# Fitting a nanobody to a VapC ribonuclease

The target is a PIN domain ribonuclease of the VapC toxin family, from an unclassified member of the Elusimicrobiota. The site considered here spans helices, loops and short stretches of strand, mixing aromatic and aliphatic side chains with polar groups.

The target sequence: MEIIFVDTSAMYAYFDKSDNEHAITISQIQEIQIPLVTTNYVIDETITLLARNLGTHLAYKIGTDLLNEYFAKIIRVSLDDEKNALEILHKYSDKKFSFTDCISFAIMEKMKIKSAFSFDEHFKQYGKFIIIP

The starting nanobody: QVQLQESGGGLVQPGGSLRLSCAASGSTSRGNLFGWYRQAPGKQRELVAAILNGDNTHYADSVKGRFTISRDNAKNTVYLQMNSLKPEDTAVYYCTARNLAFGNAYWGQGTQVTVSS

In silico complex, binder last:
């Protein structure tokens, strides 16, 4: 079954109407007909950004929806996944990936996910996935 | 496992209004992305409006400012208020529901909206 990984940049852009990528995110979500997945690291980042930028009331409402998996299935990251992500961080030290990016890359490779919905240039720089849009 | 029933279509004169309703039943009543699509004869189906959890709405440029999508979670019903209707709004309107995490998409059978003088 084909699935698409969604990262913080795309997930956040869906919920923040002032985000520069909001309109394209809405359009892409309407065209995507296959399941979306993400990690609990991306959920953490997204809720934190929502609370900081849009306030805790909205972050609570959206965070509840995210944790109920209404937007994407949440892959719970294991210790082995974190160790693999550290290897990626070390191998690509010149690319300045965040640890959350490396977690995403490790999870996508482990699960053989070929496509990411992301506006983060790091996903393109990693070079192993089809990047949507 | 989700059933969608549209209602409220009909014949209306240009400038008039209609309110479409979509009653949802089954296992996806609250958390889904709901939408209205339309298909005119000989044209591809196009998105009109979408709503996730009441607060996140989106509209096609052609209907922005004239149509309003809303959701009543207590009634498991999604509405499309269509104002200032034009002949080019004539189409079959379909209610949709999706769970983005599972990719399942459910479609209603459609309701005809005809705008003519």
């Amino acid at each position: 079954m084909e699935i698409i990984f969604v990262d913080t940049s795309a997930m956040y852009a869906y919920f923040d109407k002032s985000d520069n990528e909001h309109a394209i995110t809405i359009s892409q979500i309407q065209e995507i007909q296959i399941p979306l997945v993400t990690t609990n690291y991306v959920i953490d980042e997204t809720i934190t950004l929502l609370a900081r930028n849009l306030g805790t009331h909205l972050a609570y409402k959206i965070g509840t929806d995210l944790l109920n998996e209404y937007f994407a299935k949440i892959i719970r990251v294991s210790l082995d996944d974190e160790k693999n992500a550290l290897e990626i961080l070390h191998k690509y030290s010149d690319k300045k990936f965040s640890f959350t990016d490396c977690i995403s890359f490790a999870i996508m490779e482990k699960m053989k996910i070929k496509s990411a919905f992301s506006f983060d240039e790091h996903f393109k720089q990693y070079g192993k996935f089809i990047i949507i849009p | 496992q989700v059933q969608l029933q549209e209602s409220g279509g009909g014949l209306v004169q240009p400038g008039g209004s209609l309110r479409l309703s979509c009653a949802a039943s089954g296992s996806t009543s609250r958390g889904n992305l709901f939408g209205w699509y339309r298909q005119a004869p000989g044209k591809q189906r196009e998105l009109v409006a979408a709503i996730l959890n009441g607060d996140n709405t989106h509209y096609a440029d052609s209907v922005k400012g004239r149509f309003t999508i809303s959701r009543d979670n207590a009634k498991n019903t999604v509405y499309l208020q269509m104002n200032s209707l034009k002949p080019e709004d004539t189409a079959v309107y379909y209610c949709t529901a999706r769970n983005l995490a599972f990719g399942n998409a459910y479609w209603g059978q459609g309701t005809q909206v005809t705008v003519s003088s």

Every structure and outcome here is a computed prediction, with no binding measurement behind it. Residues are numbered sequentially along each chain, not by an antibody scheme, and belong to the nanobody unless marked as the target's.

At the start, the nanobody's CDR2 loop lies against target Tyr14, Phe15 and Ile26, and makes polar contacts with target Lys61 and Asp65. CDR3 covers target Ile29, Leu36 and Phe71 through Lys73, while framework Leu47 rests on target Gln30. Each mutant is built from, and compared with, the best design so far, called the template.

## CDR3 and the target's backbone

Phe102→Ile/Gly103→Leu is strongly disfavored by the calculation. The original CDR3 residues only graze the target loop from Gln33 to Pro35, and the mutant has no reliable predicted placement. The loop may need glycine's flexibility, but the two changes cannot be separated.

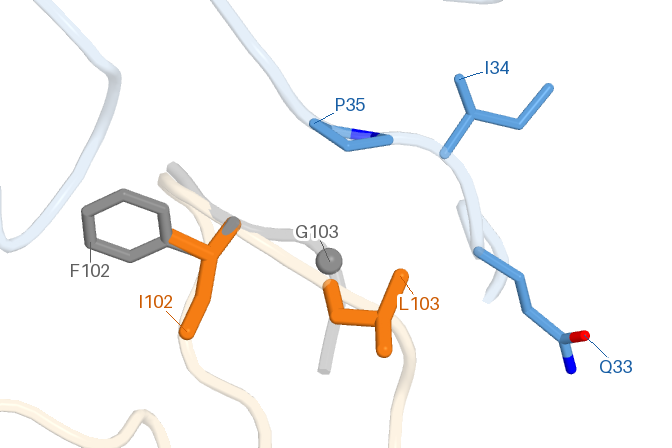
Gly103→Leu and Phe102→Ile beside target Gln33, Ile34 and Pro35, with old side chains in gray, new ones in orange and target residues in blue. Each close-up shows one of several predicted models, with close polar atoms joined by dashes; the description keeps to bonds found in a majority of the models.

The calculation disfavors Asp55→Glu/Ala101→Tyr. In the template, Asp55 in CDR2 forms a salt bridge with target Lys61, and Ala101 in CDR3 sits against target Ala72 and Lys73. No convincing complex emerges for the mutant. Glutamate keeps the charge, so the bulky tyrosine is the likelier, though unproven, suspect.

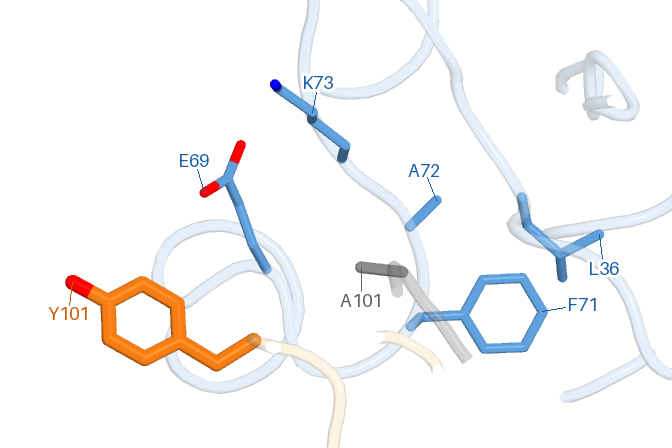
Ala101→Tyr, laid onto the earlier design's pose, near target Leu36, Phe71, Ala72 and Lys73.

Arg98→Lys is favored by the calculation and becomes the template. This CDR3 arginine hydrogen-bonds to the backbone of target Ile29 and Ile32; lysine keeps those bonds and also reaches the backbone of target Gln30. A target helix ends here, and helix ends of this kind expose carbonyl oxygens. Lysine's compact ammonium group plausibly fits among them better than arginine's broad, flat tip.

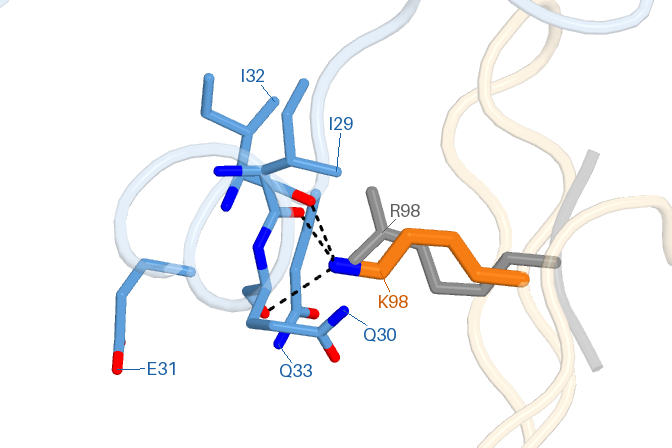
Arg98→Lys beside the target stretch from Ile29 to Gln33.

## Where the loops meet the target's helices

Leu33→Val/Asp55→Gly/Leu100→Pro comes out disfavored. In CDR1, the shorter Val33 loses a faint contact with target Ile29, while Gly55 gives up the salt bridge. Pro100 preserves leucine's contacts with target Ile29, Leu36 and Phe71. The nanobody shifts, so that Arg30 engages target Asp65 and Tyr70, and Asn32 loses both its packing against that tyrosine and its hydrogen bond to the tyrosine's backbone.

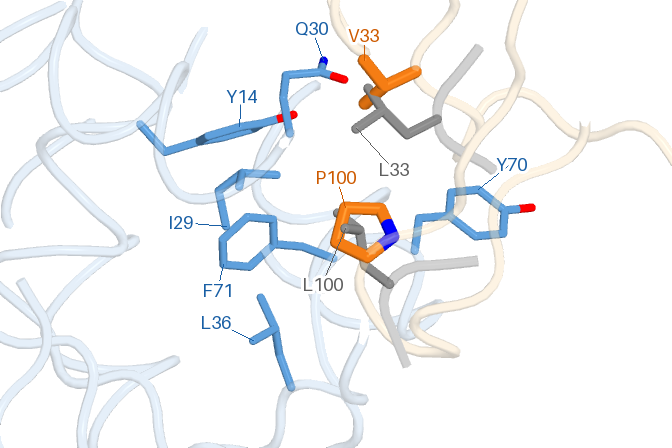
Leu100→Pro and Leu33→Val among target Tyr14, Ile29, Gln30, Leu36 and Phe71.

The CDR2 pair Leu52→Thr/Gly54→Asn is disfavored by the calculation. Leu52 lies against target Phe15 and Tyr70, whereas threonine meets target Tyr14. Asn54 brushes target Phe15 and Ile62, where glycine has no lasting contact. Again the nanobody moves and Asn32 parts from target Tyr70, a loss the new contacts may not repay.

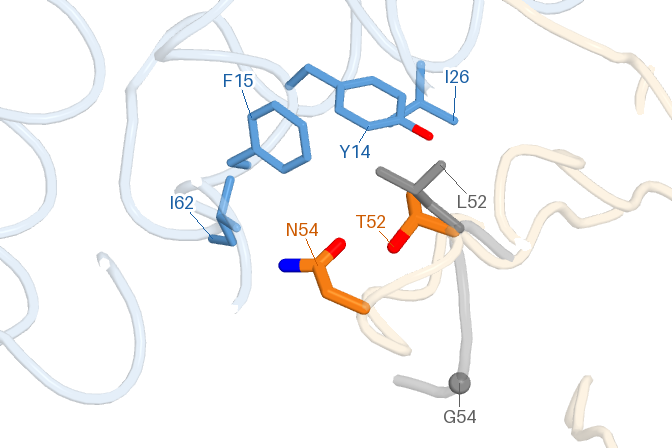
Leu52→Thr and Gly54→Asn, with the old binder laid onto the new pose, near target Tyr14, Phe15, Ile26 and Ile62.

For Leu33→Val/Asn56→Gly/Lys98→Asn, the calculation favors the template over the mutant. Val33 again falls short of target Ile29, and Gly56 loses asparagine's contact with target Phe15. Asn98 retains only the bond to the backbone of target Gln30, probably being too short to span the helix end. The binding position shifts as well.

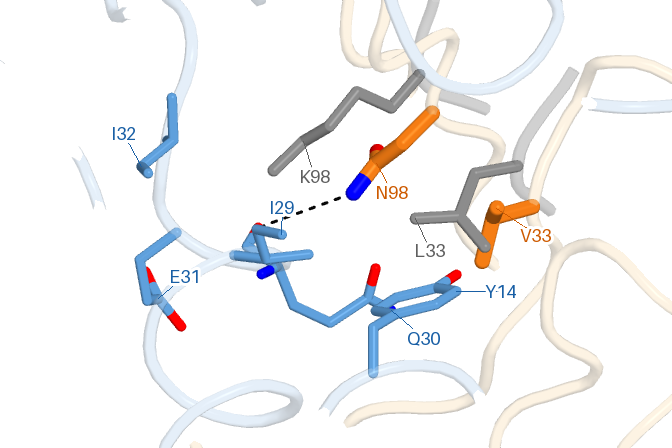
Lys98→Asn and Leu33→Val near target Tyr14, Ile29, Gln30 and Ile32.

Asp55→Gly/Lys98→Asn is disfavored too. It removes the salt bridge to target Lys61 and the bonds to the backbone of target Ile29 and Ile32. His58 gains a hydrogen bond to target His22, but framework Tyr37 loses one to target Gln30. The result fits a preference for a long, positive side chain at position 98, without isolating it.

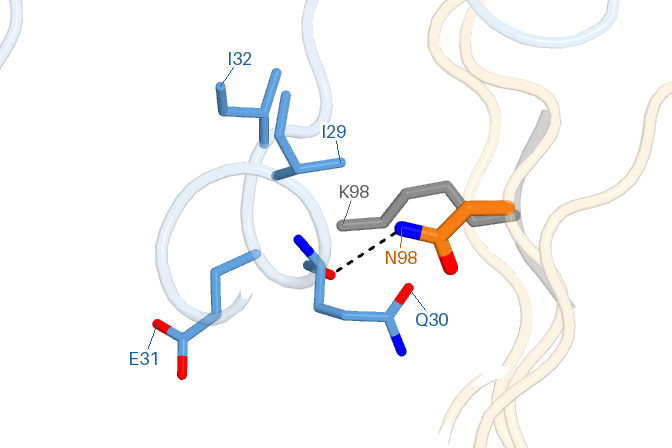
Lys98→Asn beside target Ile29, Gln30, Glu31 and Ile32.

The calculation strongly disfavors Leu33→Val/Asn56→Gly. Val33 no longer reaches target Ile29, and target Phe15 loses contact with both position 56 and Leu52. Uncovering an aromatic ring could be costly, though the contacts do not explain why this pair fares worse than it does alongside Lys98→Asn.

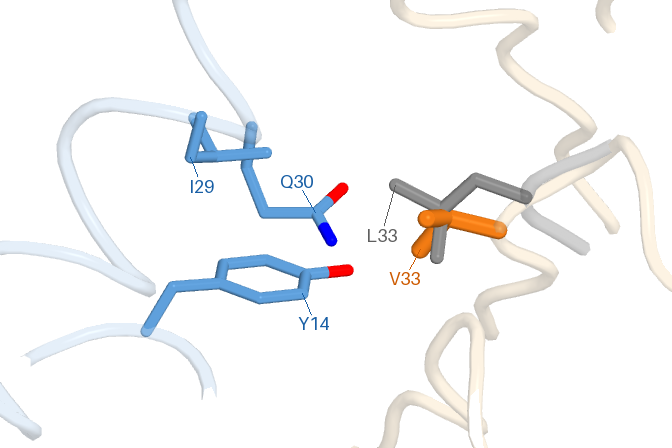
Leu33→Val facing target Tyr14, Ile29 and Gln30.

Leu33→Val/His58→Tyr/Phe102→Leu is disfavored by the calculation. In CDR2, His58 rests on target Ile26, and the larger tyrosine also covers target Ala23. Val33 and Leu102 make only glancing contacts. Meanwhile Asn32 detaches from target Tyr70, so a local gain at position 58 may be outweighed elsewhere.

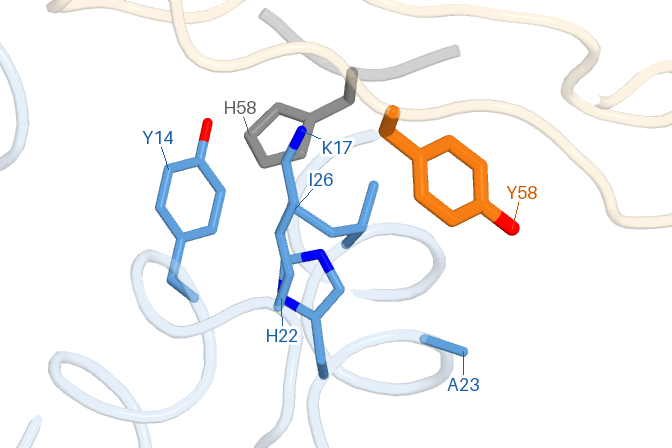
His58→Tyr near target Tyr14, Lys17, His22, Ala23 and Ile26.

Pairing Leu33→Val/Asp55→Gly gives a disfavored mutant. The light touch on target Ile29 and the salt bridge to target Lys61 disappear, as do the hydrogen bonds from Asn32 to target Tyr70 and from Tyr37 to target Gln30. Trimming side chains can apparently disturb contacts well beyond their own.

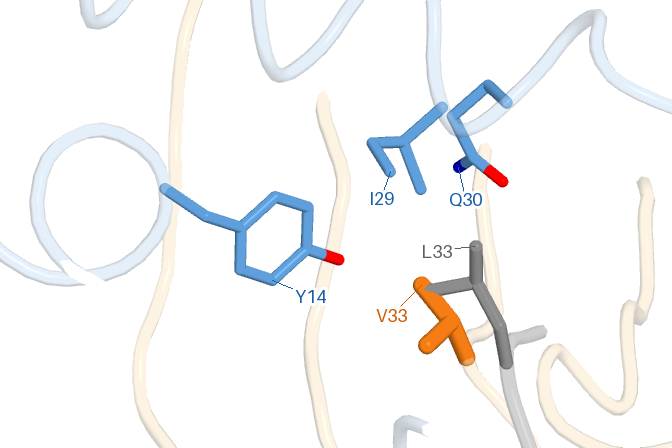
Leu33→Val with target Tyr14, Ile29 and Gln30 alongside.

## Around the target's aromatic residues

Asn32→Trp/His58→Met/Ala101→Phe is strongly disfavored by the calculation. The replaced residues contact target Tyr70, target Ile26, and target Ala72 and Lys73, respectively, and the mutant cannot be placed with confidence. Large rings may crowd positions 32 and 101, but no single change can be blamed.

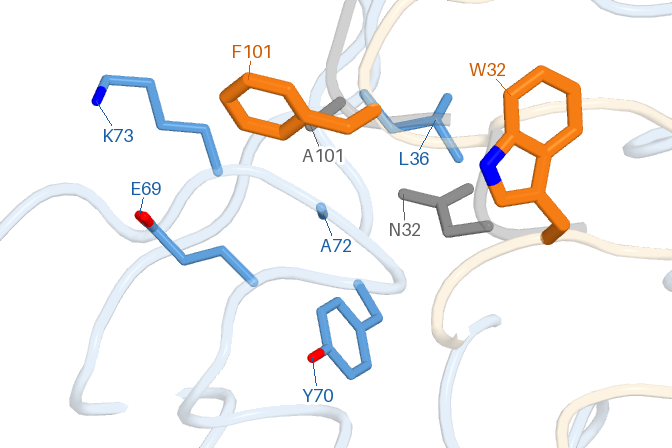
Ala101→Phe and Asn32→Trp near target Glu69, Tyr70, Ala72 and Lys73.

Gly54→Asn/Asn56→Gly, which swaps two CDR2 residues, is heavily disfavored. In the template, Gly54 has no consistent partner and Asn56 leans on target Phe15. The mutant yields no trustworthy arrangement to inspect. Since glycine allows unusual backbone angles, moving it might reshape the loop.

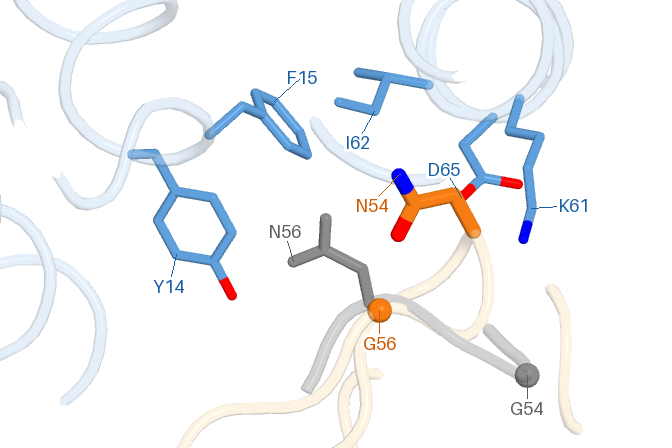
Asn56→Gly and Gly54→Asn, laid onto the earlier design's pose, near target Tyr14, Phe15, Lys61, Ile62 and Asp65.

The calculation disfavors Leu33→Val/Phe102→Leu. Either residue at position 102 only skims target Pro35, while Val33 loses touch with target Ile29. The hydrogen bonds from Asn32 and Tyr37 drop out once more. Every mutant carrying Val33 has lost ground, which suggests that leucine's reach matters, although valine never appears alone.

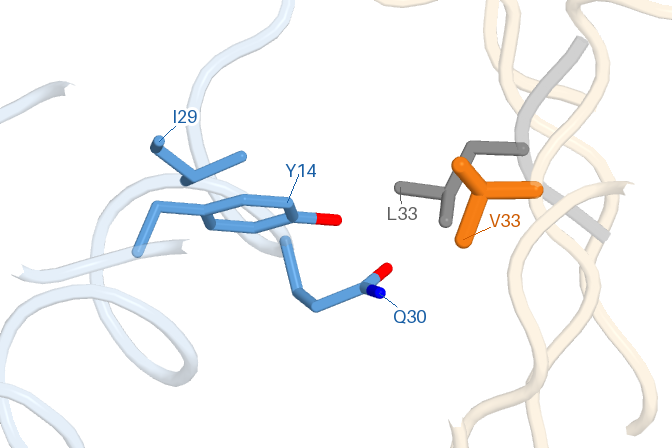
Leu33→Val next to target Tyr14, Ile29 and Gln30.

## The CDR3 tip and the flanking loops

Leu52→Thr/Asp55→Gly/Leu100→Pro is strongly favored by the calculation, and all three changes join Lys98 in the template. Position 52 trades target Phe15 and Tyr70 for target Tyr14 and Ile26, and Gly55 gives up the salt bridge. Pro100 keeps leucine's hydrophobic contacts and its backbone hydrogen bond with target Leu36. Elsewhere, Ser29 meets target Tyr70, while Leu33 and Phe34 engage target Gln30 as Tyr37 releases it.

Proline may stiffen CDR3 in a useful shape, while smaller CDR2 residues may let that loop settle. Yet each change has already appeared in a disfavored mutant, so the credit belongs to the combination. This time, notably, Asn32 keeps its hold on target Tyr70.

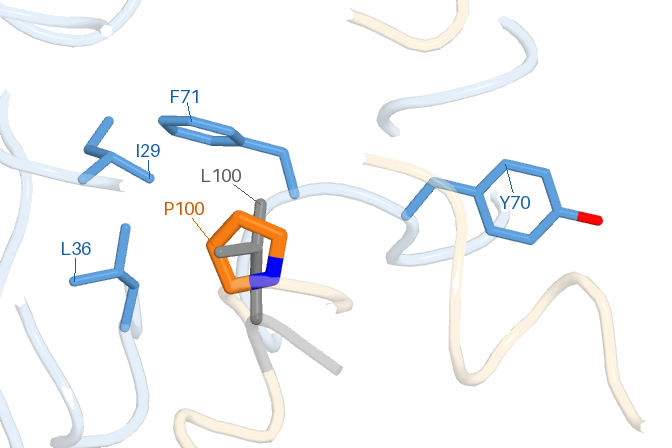
Leu100→Pro among target Ile29, Leu36, Tyr70 and Phe71.

Against this template, Leu33→Trp/Ala101→Leu is strongly disfavored. Leu33 rests on target Gln30, and Ala101 fits against target Ala72 and Lys73 while its backbone bonds to that of target Phe71. The mutant finds no dependable binding position, perhaps because one or both larger side chains lack room.

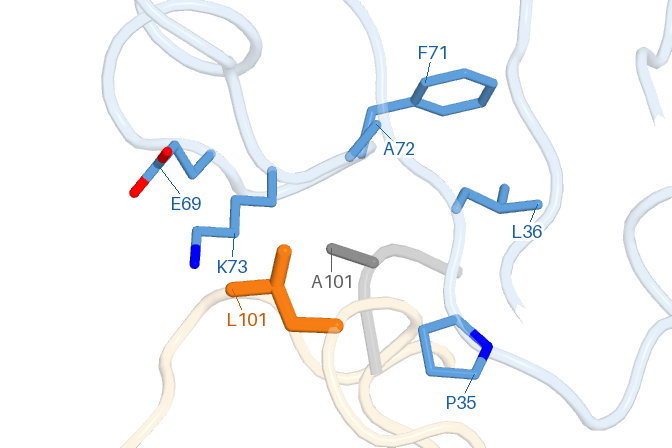
Ala101→Leu near target Pro35, Leu36, Phe71, Ala72 and Lys73.

The single change Ala101→Gly is strongly disfavored by the calculation. The backbone bond to target Phe71 survives, but the packing against target Ala72 and Lys73 vanishes with the methyl group. Hydrogen bonds from Asn32, Asn53 and Lys98 to target Tyr70, Asp65 and Gln30, respectively, also go. Alanine seems both to fill a small space and to steady the loop.

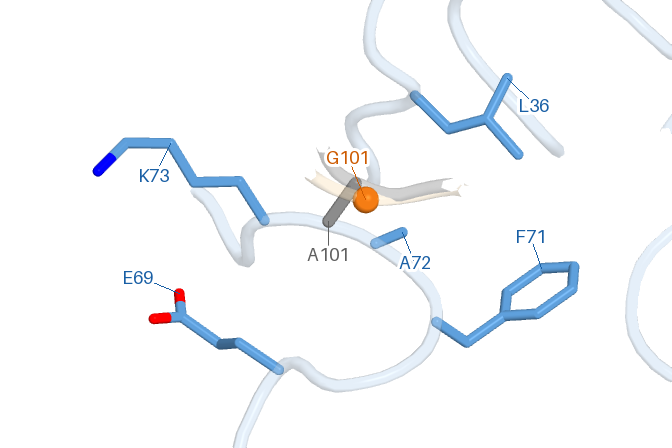
Ala101→Gly beside target Leu36, Glu69, Phe71, Ala72 and Lys73.

## CDR2 along the helical face

The calculation strongly disfavors Gly54→Asn on its own. Asparagine adds only marginal contact with target Phe15 and Ile62, where glycine has no steady partner. Farther away, Ser29 leaves target Tyr70, and Asn32 and Asn99 lose their bonds to the backbone of target Tyr70 and Glu69. In this setting, the cost appears to be indirect.

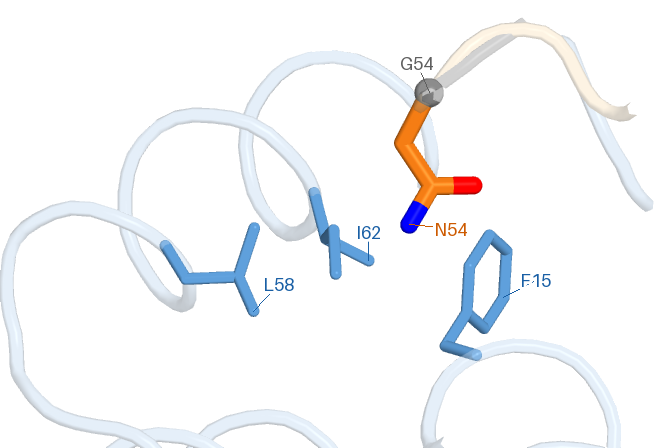
Gly54→Asn near target Phe15, Leu58 and Ile62.

Gly54→Asn/His58→Tyr is favored by the calculation, and both changes are kept. Asn54 still only grazes target Phe15 and Ile62, and Tyr58 covers target Ala23, Ile26 and Ser27, just as histidine does in the template. Comparison with the previous mutant credits tyrosine for the turnaround when Asn54 is present. Its larger ring may lie more snugly along the helix, though the unchanged partners do not explain the gain, and it did not rescue the earlier mutant with Val33 and Leu102.

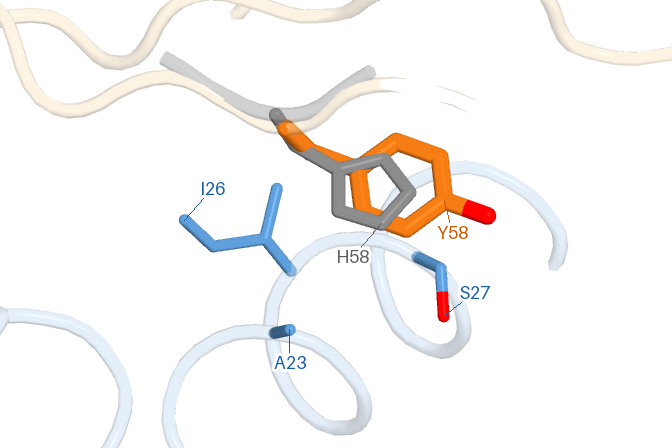
His58→Tyr against target Ala23, Ile26 and Ser27.

## The interface as a whole

The best design overall carries Leu52→Thr/Gly54→Asn/Asp55→Gly/His58→Tyr/Arg98→Lys/Leu100→Pro. The calculation strongly favors it over the starting nanobody and predicts its interface with confidence.

Its sequence: QVQLQESGGGLVQPGGSLRLSCAASGSTSRGNLFGWYRQAPGKQRELVAAITNNGNTYYADSVKGRFTISRDNAKNTVYLQMNSLKPEDTAVYYCTAKNPAFGNAYWGQGTQVTVSS

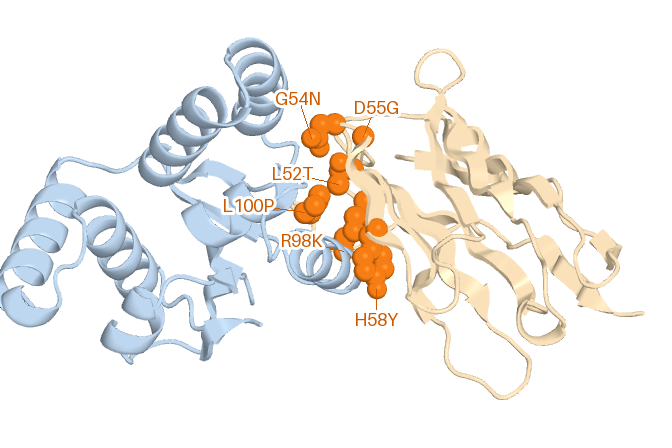
The whole final complex, with the target in pale blue, the nanobody in pale orange and side chains that differ from the start as orange spheres.

The predictions favor a CDR3 that bonds to the target's backbone. Lysine at 98 suits the helix end from target Ile29 to Ile32. Position 100 carries a nonpolar side chain against target Ile29, Leu36 and Phe71, with proline favored in company with Thr52 and Gly55. Position 101 appears to need alanine: glycine is strongly disfavored, as is, to varying degrees, every mutant carrying something larger.

In CDR1, the predictions favor keeping Leu33 against target Ile29 and Gln30, and Asn32 on target Tyr70. The Asn32 hydrogen bond is missing from every disfavored mutant that can be confidently placed. In CDR2, the favored arrangement has a compact Thr52 on target Tyr14 and Ile26, an aromatic Tyr58 along the helix, and polar Asn53 and Asn56 bonding to target Asp65 and the backbone of target Phe15. The salt bridge to target Lys61 is dispensable in that arrangement.

The predictions argue against combinations that shorten positions 33, 56 or 98, those that add bulk at 32, 33, 101 or 103, and Asn54 without Tyr58. Above all, they favor changes that fit together while leaving the hydrogen bonds to the target's backbone intact.